Nanobody Mutations at the Surface of a TPR Repeat-Containing Protein

The target is a TPR repeat-containing protein from Cytophagales: MSSSRIDQLQQFYQEDPTDPFNLYALALEQQKIDGQKAIELFTRLTKEHPEYIPTYYHLGRAYQDLGNRDQALKTFMAGIEQARRHSDLKALRELHAAHQDLLFDIE

The starting binder is a nanobody, numbered sequentially along its chain: QVQLQESGGGLVQPGGSLRLSCAASGSTSEIGILGWYRQAPGKQRELVAAIKRNGSKYYADSVKGRFTISRDNAKNTVYLQMNSLKPEDTAVYYCTALGGYFAADYWGQGTQVTVSS

Structure prediction before any mutation:
Amino acid sequence: MSSSRIDQLQQFYQEDPTDPFNLYALALEQQKIDGQKAIELFTRLTKEHPEYIPTYYHLGRAYQDLGNRDQALKTFMAGIEQARRHSDLKALRELHAAHQDLLFDIE
Amino acid sequence: QVQLQESGGGLVQPGGSLRLSCAASGSTSEIGILGWYRQAPGKQRELVAAIKRNGSKYYADSVKGRFTISRDNAKNTVYLQMNSLKPEDTAVYYCTALGGYFAADYWGQGTQVTVSS
Repeated sequence: MSSSRIDQLQQFYQEDPTDPFNLYALALEQQKIDGQKAIELFTRLTKEHPEYIPTYYHLGRAYQDLGNRDQALKTFMAGIEQARRHSDLKALRELHAAHQDLLFDIE
Repeated sequence: QVQLQESGGGLVQPGGSLRLSCAASGSTSEIGILGWYRQAPGKQRELVAAIKRNGSKYYADSVKGRFTISRDNAKNTVYLQMNSLKPEDTAVYYCTALGGYFAADYWGQGTQVTVSS
């Protein structure tokens, strides 16, 4: 089931690697089964498409899910900077909330 | 925040045709991929077809040449034209959407397709 969907998303990515949505969609599907692989794909997105703001939310959450608090905080902050630079107020609000929730989480 | 509603299922004889529709509503501007899955009794859910916003399409090998996926962006609707139907195509067909800033997957409630003589 998920391998079949991964195959479909891989095909779409290979057909057009310049559209950040294609790699983003593949990374989201990988996150359901392999968090380390998802981090690799989202990290590639931050390098190839640093302006693709949704990446930072999901990469931060992937780090958080694996217990990597420091990287999650850094990632949310990078996303906040990109959202501010591009005047994406909705993204800014959501990334700020995720950052604050993690920053004050004493667990 | 996307709602999906399927329609067009029903009973048809082998060799017949059906057209499934799925209307998307809500935060639809961020949907990147619309698609169809199916689940036969006792089987795992399987991908049937998918279509990107730009029109690129994917088909499972079992339906290639018989099924056609299309979308109407003005109506936020995806279609699955199913021709040359076989008993093996009997399943609940689910519309799916992938996209949204924080969204993972959206799924419809499903529509039954039964191919029987």

All structures and outcomes here are computed rather than measured, and each change in binding reflects how a structure prediction model rates that mutant's interface.

The first mutant, Ile33→Phe in CDR1, is expected to reduce affinity. The original isoleucine rests against two aromatic residues of the target, Phe12 and Phe21. With phenylalanine the complex has no reliable placement, so its contacts cannot be read. The space beside those rings may suit a compact aliphatic group better than another ring.

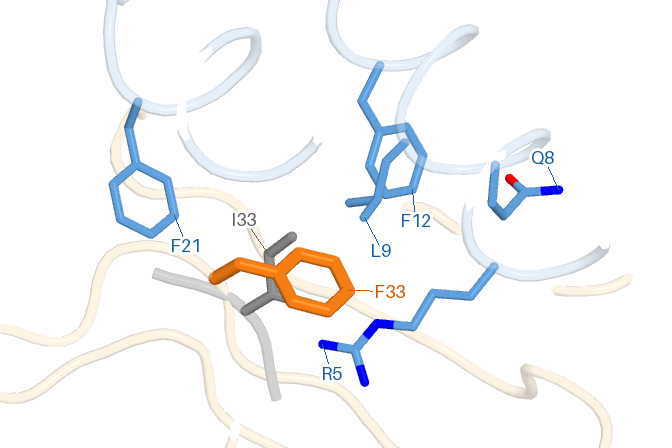
Ile33→Phe near target Phe12 and Phe21, with the old side chain gray, the new one orange and target residues blue, as in all the close-ups. These views use one predicted model apiece and draw its polar contacts as dashes; the description keeps to bonds found in a majority of the models.

Tyr58→Glu, in CDR2 of the starting design, is predicted to be harmful. Tyrosine lies against the target's Gln8 and Phe12, whereas the glutamate mutant cannot be positioned with confidence. A small charged group is probably a poor substitute for a broad ring on this helical surface.

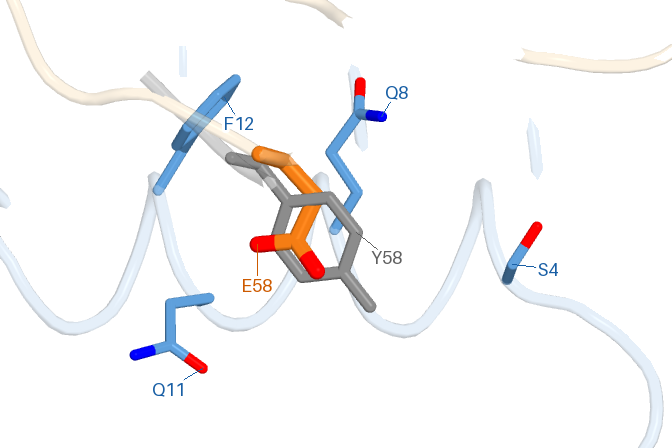
Tyr58→Glu with target Ser4, Gln8, Gln11 and Phe12.

The opposite charge, Tyr58→Arg, is computed to be unfavorable too, and the binding mode is again uncertain. Since neither charge serves, the likelier explanation is loss of the ring that covers target Gln8 and Phe12. The starting design remains the current lead.

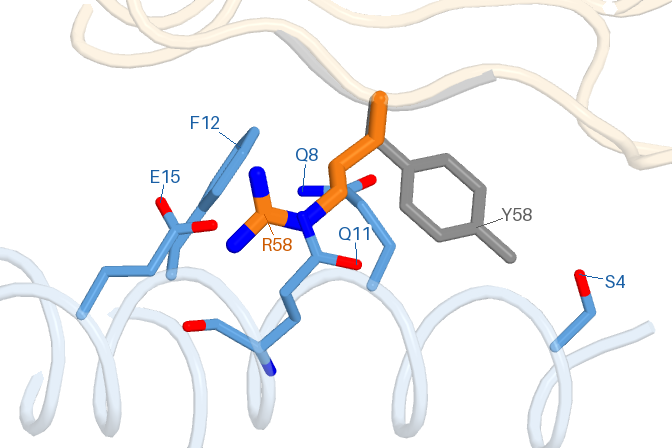
Tyr58→Arg, laid onto the earlier design's pose, with target Gln8, Gln11 and Phe12.

The double mutant Lys57→Thr/Tyr101→Trp is expected to enhance affinity and becomes the current lead. In CDR2, Lys57 only grazes target Gln11 and Phe12, while Thr57 makes a backbone hydrogen bond to Gln11. In CDR3, Trp101 keeps the tyrosine's backbone hydrogen bond to target Tyr24 and its contact with Pro54, and reaches Tyr57 and Glu94 in place of Ala91. The larger indole plausibly covers this patch better. Elsewhere, binder Lys52 gains a salt bridge to target Asp16, and binder Asp105 is no longer close to the like-charged target Glu29. Neither mutation can be credited alone.

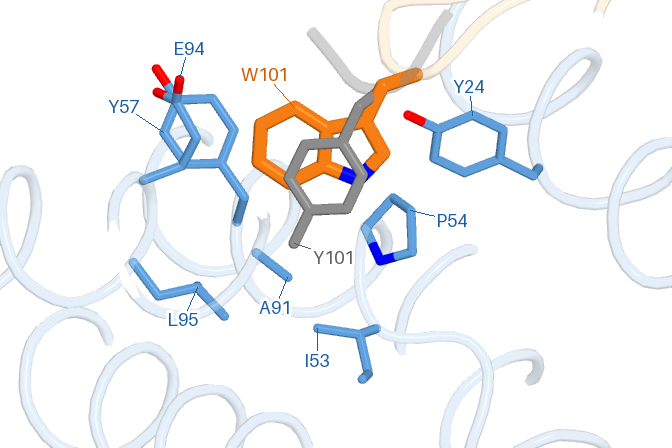
Tyr101→Trp among target Tyr24, Pro54, Tyr57, Ala91 and Glu94.

Gly32→Trp in CDR1 is predicted to be harmless but no help, and is not kept. Glycine hardly reaches target Phe21, while tryptophan meets both Phe21 and Asp19. Binder Ala103 also gains contact with Phe21, but binder Ile33 loses it, so the gains and the loss may cancel.

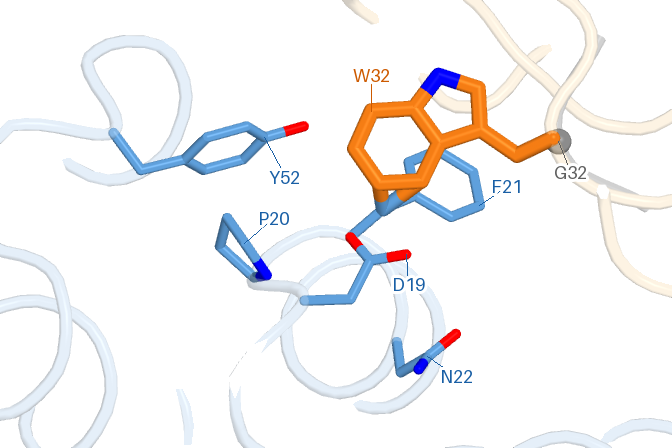
Gly32→Trp beside target Asp19 and Phe21.

A reduction in affinity is expected for Tyr58→Leu/Leu98→Tyr. Leu58 touches the same target residues as the tyrosine: Gln8, Gln11 and Phe12. In CDR3, Leu98 sits against target Phe21, but Tyr98 instead meets Arg5, Leu9 and Ala25 and hydrogen bonds to Glu29. The binder's framework Tyr37 switches its hydrogen bond from target Arg5 to Gln8, and binder Glu30 pairs with target Lys90. Meanwhile the salt bridge from binder Lys52 to Asp16 and the bond from binder Thr57 to Gln11 disappear. The new contacts seem to come with a shifted fit, for which either mutation could be responsible.

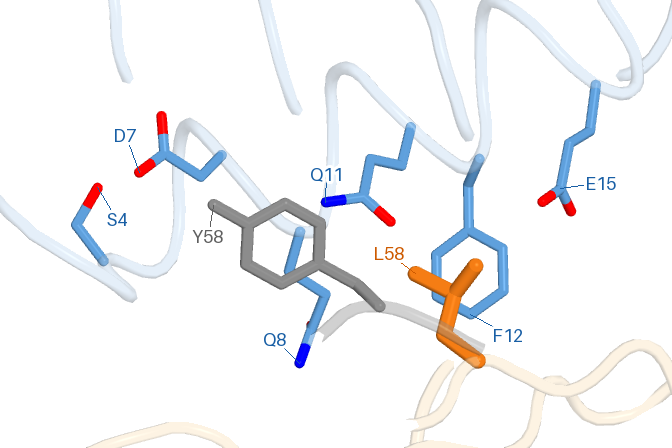
Tyr58→Leu with target Gln8, Gln11 and Phe12.

Leu98→Met on its own is computed to be neutral, leaving the current lead in place. Methionine contacts target Ala25 rather than Phe21. Binder Asp105 gains a salt bridge to target Lys32 but approaches Glu29, and binder Lys52 loses its pairing with Asp16. A flexible hydrophobic residue of similar size appears to be an adequate substitute.

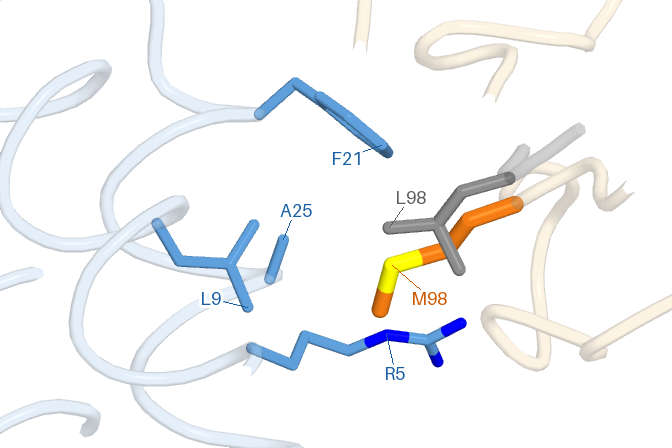
Leu98→Met near target Phe21 and Ala25.

Tyr58→His/Trp101→Ile is predicted to be harmful. It removes both the tyrosine over target Gln8, Gln11 and Phe12 and the indole against target Pro54, Tyr57 and Glu94, and no dependable arrangement of the complex emerges. Both replacements offer less surface, though their effects cannot be separated.

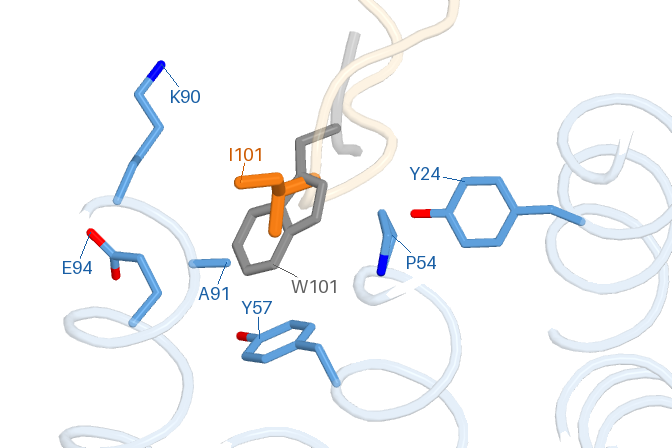
Trp101→Ile with target Tyr24, Pro54, Tyr57 and Glu94.

Gly32→Ala is computed to be favorable and joins the current lead. The added methyl group turns a marginal approach to target Phe21 into a packing contact. Binder Ala103 also settles against that ring, although binder Asp105 moves near target Glu29. Unlike tryptophan, alanine leaves the contact between binder Ile33 and Phe21 intact, which may explain the difference. It may also stiffen the loop.

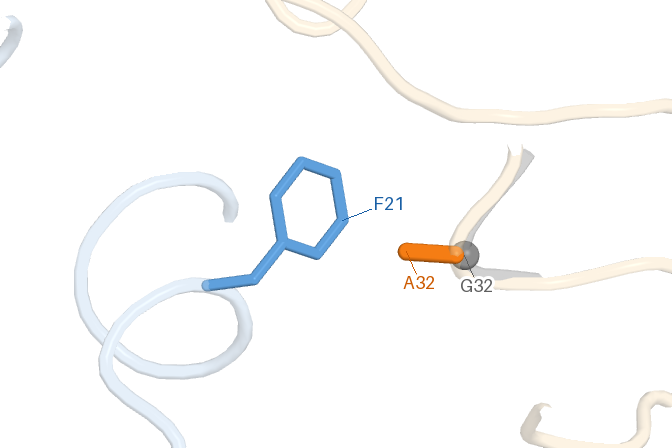
Gly32→Ala beside target Phe21.

For Ala32→Val/Tyr58→Arg, affinity is expected to fall sharply. The current lead has Ala32 against target Phe21 and Tyr58 across target Asp7, Gln8, Gln11 and Phe12, but the mutant's position on the target is unresolved. Arginine at 58 is already predicted to be harmful alone, so this result says little about valine at 32.

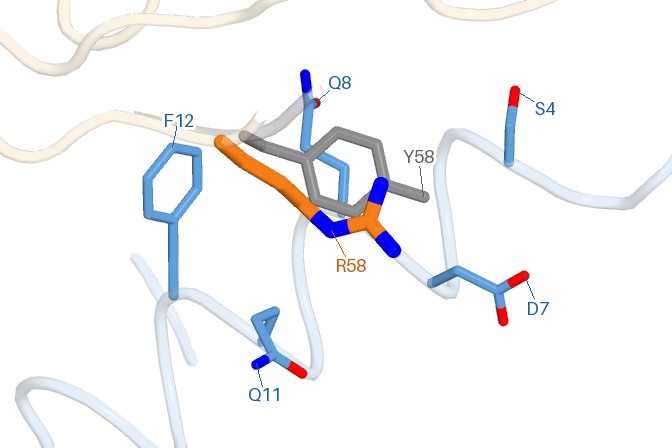
Tyr58→Arg with target Asp7, Gln8, Gln11 and Phe12.

Asn54→Tyr in CDR2 is predicted to be harmless, without benefit, and is set aside. Asparagine only brushes target Asp16, and tyrosine finds no steady partner. Binder Tyr58 loses contact with target Asp7, at little apparent cost. Position 54 probably lies too near the rim for a ring to add useful surface.

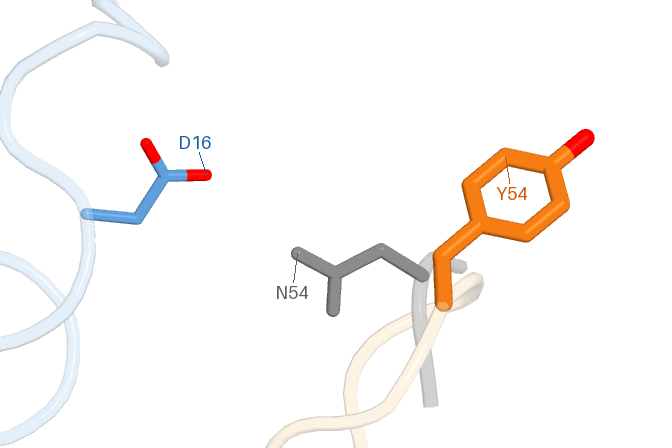
Asn54→Tyr near target Asp16.

Lys52→Ala, also in CDR2, is expected to enhance affinity and is carried forward. Lysine touches target Phe12 and forms salt bridges with the loop residues Asp16 and Asp19. Alanine gives up those bridges but keeps the Phe12 contact. Binder Arg53 now pairs with Asp19 and binder Ser56 hydrogen bonds to target Glu15, while binder Tyr58 loses touch with Gln11. The short side chain may let the loop settle so that its neighbors supply the polar contacts. Salt bridges can be worth less than they appear, because charged groups must shed water to form them.

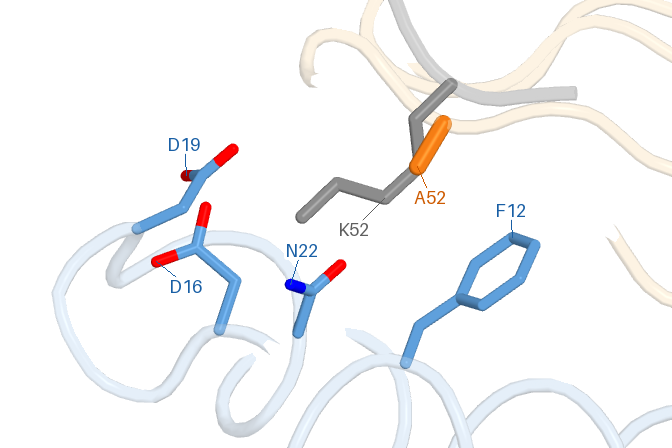
Lys52→Ala with target Phe12, Asp16 and Asp19.

Leu98→Gly is computed to be strongly unfavorable. The side chain that meets target Phe21 is gone, and the model no longer places the binder convincingly. Given that methionine is tolerated, the position seems to need hydrophobic bulk, and glycine may also loosen the base of CDR3.

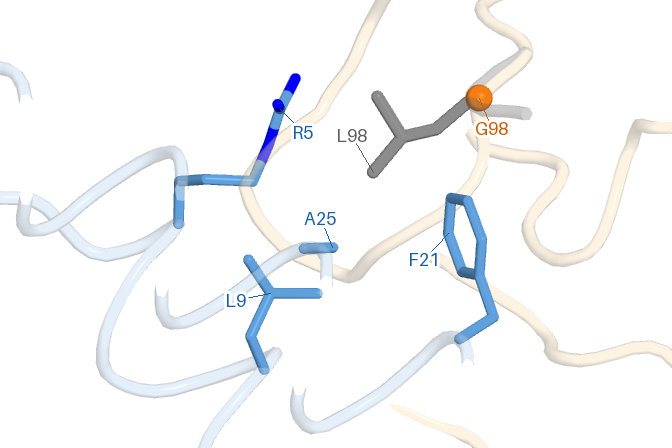
Leu98→Gly, laid onto the earlier design's pose, with target Arg5, Leu9, Phe21 and Ala25.

A large loss of affinity is expected from Ala50→Tyr in CDR2. Alanine fits against target Gln8 and Phe12, and tyrosine keeps both contacts while adding a hydrogen bond to target Arg5. The contacts alone do not explain the loss. One possibility is that the ring crowds a site where the two proteins approach closely.

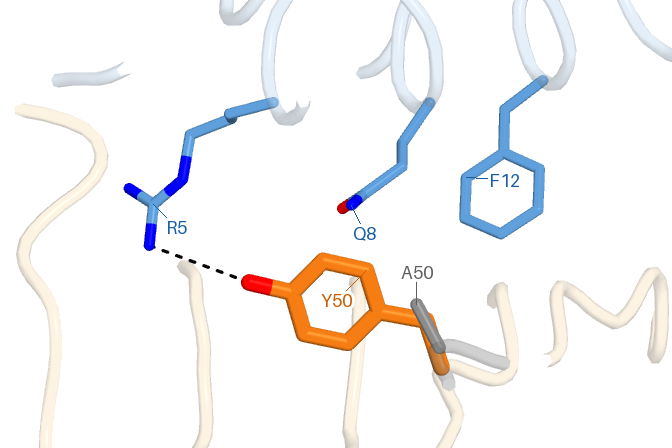
Ala50→Tyr with target Arg5, Gln8 and Phe12.

Ile51→Val, the next position along CDR2, is computed to be neutral and is not adopted. Both residues make only glancing contact with target Phe12, so the shorter side chain probably removes nothing the interface uses.

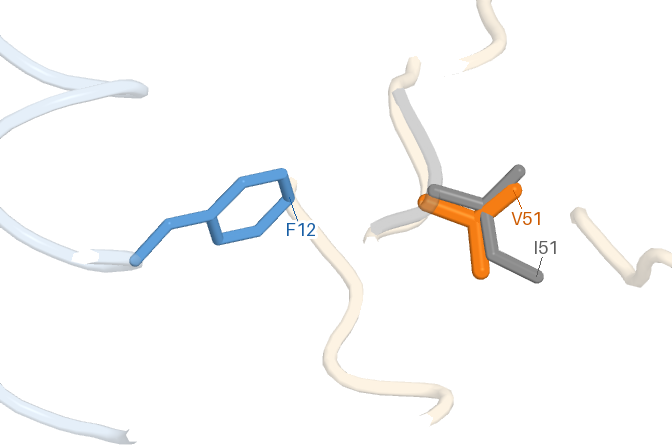
Ile51→Val near target Phe12.

Little change in affinity is expected from Thr57→Val, and the current lead keeps threonine. Valine preserves the hydrogen bond to target Gln11. That bond is made through the backbone, which would explain why the threonine hydroxyl is dispensable.

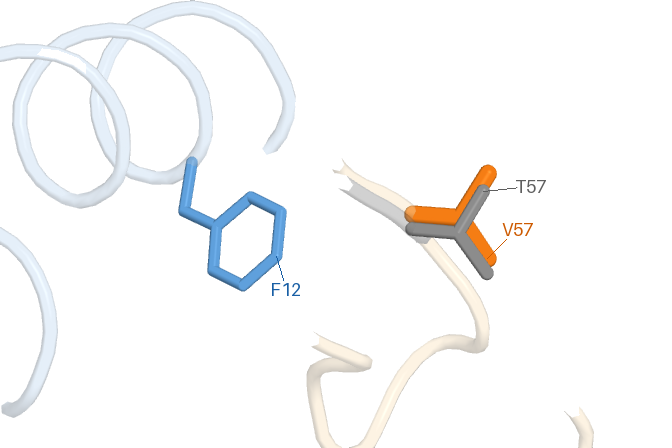
Thr57→Val near target Phe12.

Gly100→Met in CDR3 is predicted to be very harmful. Glycine only skims target Phe21 and Tyr24, whereas methionine lies against Phe21 and makes a backbone hydrogen bond to Tyr24. Other contacts appear, including a hydrogen bond from binder Asn54 to target Asp16. However, binder Ala50 parts from target Phe12, binder Tyr58 from Asp7, and binder Phe102 trades His58 for Glu94. These scattered changes suggest that the side chain displaces the binder, or that the loop needs a conformation best suited to glycine.

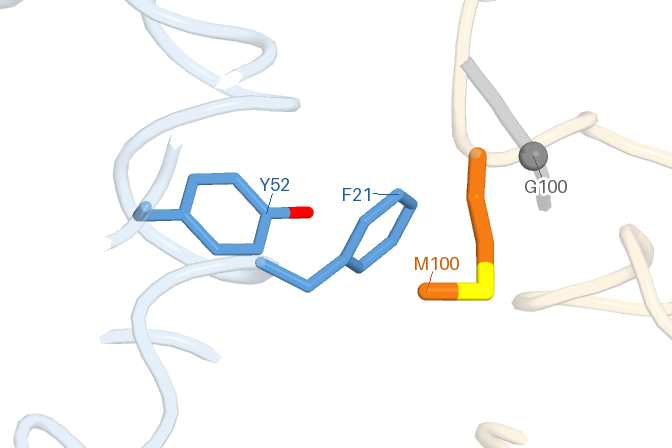
Gly100→Met with target Phe21 and Tyr52.

Tyr58→Trp is predicted to be harmless, with no gain to justify keeping it. Tyrosine covers target Asp7, Gln8 and Phe12. Tryptophan retains Gln8 and Phe12, extends to Ser4 and Gln11, and hydrogen bonds to Asp7. Alongside the earlier mutants at this position, the result suggests that a large aromatic face matters more than additional contacts.

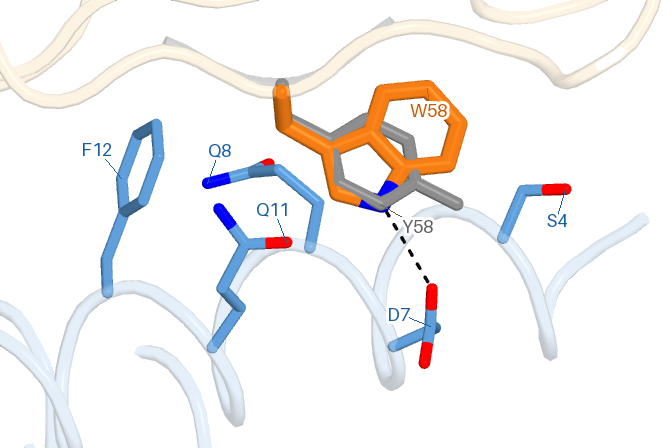
Tyr58→Trp with target Ser4, Asp7, Gln8, Gln11 and Phe12.

Trp101→Leu is computed to be unfavorable. In the current lead, Trp101 makes backbone hydrogen bonds to target Tyr24 and His58 and spans Pro54, Tyr57, Ala91 and Glu94. Leucine keeps only the Tyr24 bond and the Pro54 contact. It appears too small to bridge the helices that the indole reaches.

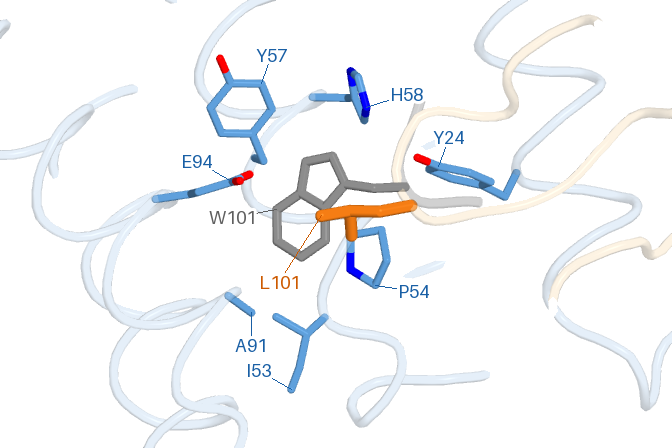
Trp101→Leu among target Tyr24, Pro54, Tyr57, His58, Ala91 and Glu94.

The best design overall carries Gly32→Ala/Lys52→Ala/Lys57→Thr/Tyr101→Trp. Its interface is modelled with confidence, and it is expected to have much higher affinity than the starting nanobody: QVQLQESGGGLVQPGGSLRLSCAASGSTSEIAILGWYRQAPGKQRELVAAIARNGSTYYADSVKGRFTISRDNAKNTVYLQMNSLKPEDTAVYYCTALGGWFAADYWGQGTQVTVSS

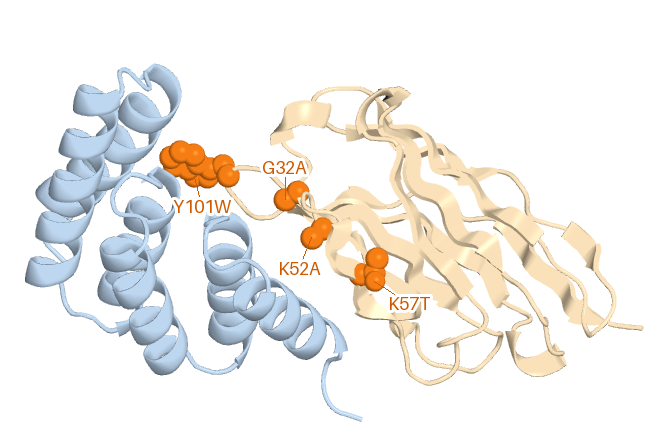
The final complex, with the target pale blue, the binder pale orange and the side chains that differ from the start as orange spheres.

The predictions favor a binder that fits closely around the target's Phe12 and Phe21 and also covers the patch formed by Pro54, Tyr57, Ala91 and Glu94. Around Phe12 they favor small residues at binder positions 50 and 52, with tyrosine or tryptophan at 58. Around Phe21 they favor alanine at 32, isoleucine at 33 and a medium-sized hydrophobic residue, leucine or methionine, at 98. The remaining patch is best served by tryptophan at 101, preceded by glycine at 100. Polar contacts complete the modelled interface, with binder Arg53 paired to target Asp19, binder Ser56 to Glu15, and the backbone of binder position 57 to Gln11. Binder positions 51, 54 and 57 tolerate the substitutions tried in the later mutants.

The predictions disfavor a charge at binder position 58, bulky replacements at 33, 50 or 100, removal of the side chain at 98, and a smaller aliphatic residue at 101. On this target, a new hydrogen bond or salt bridge is a less dependable guide to predicted affinity than a side chain of the right size for its site.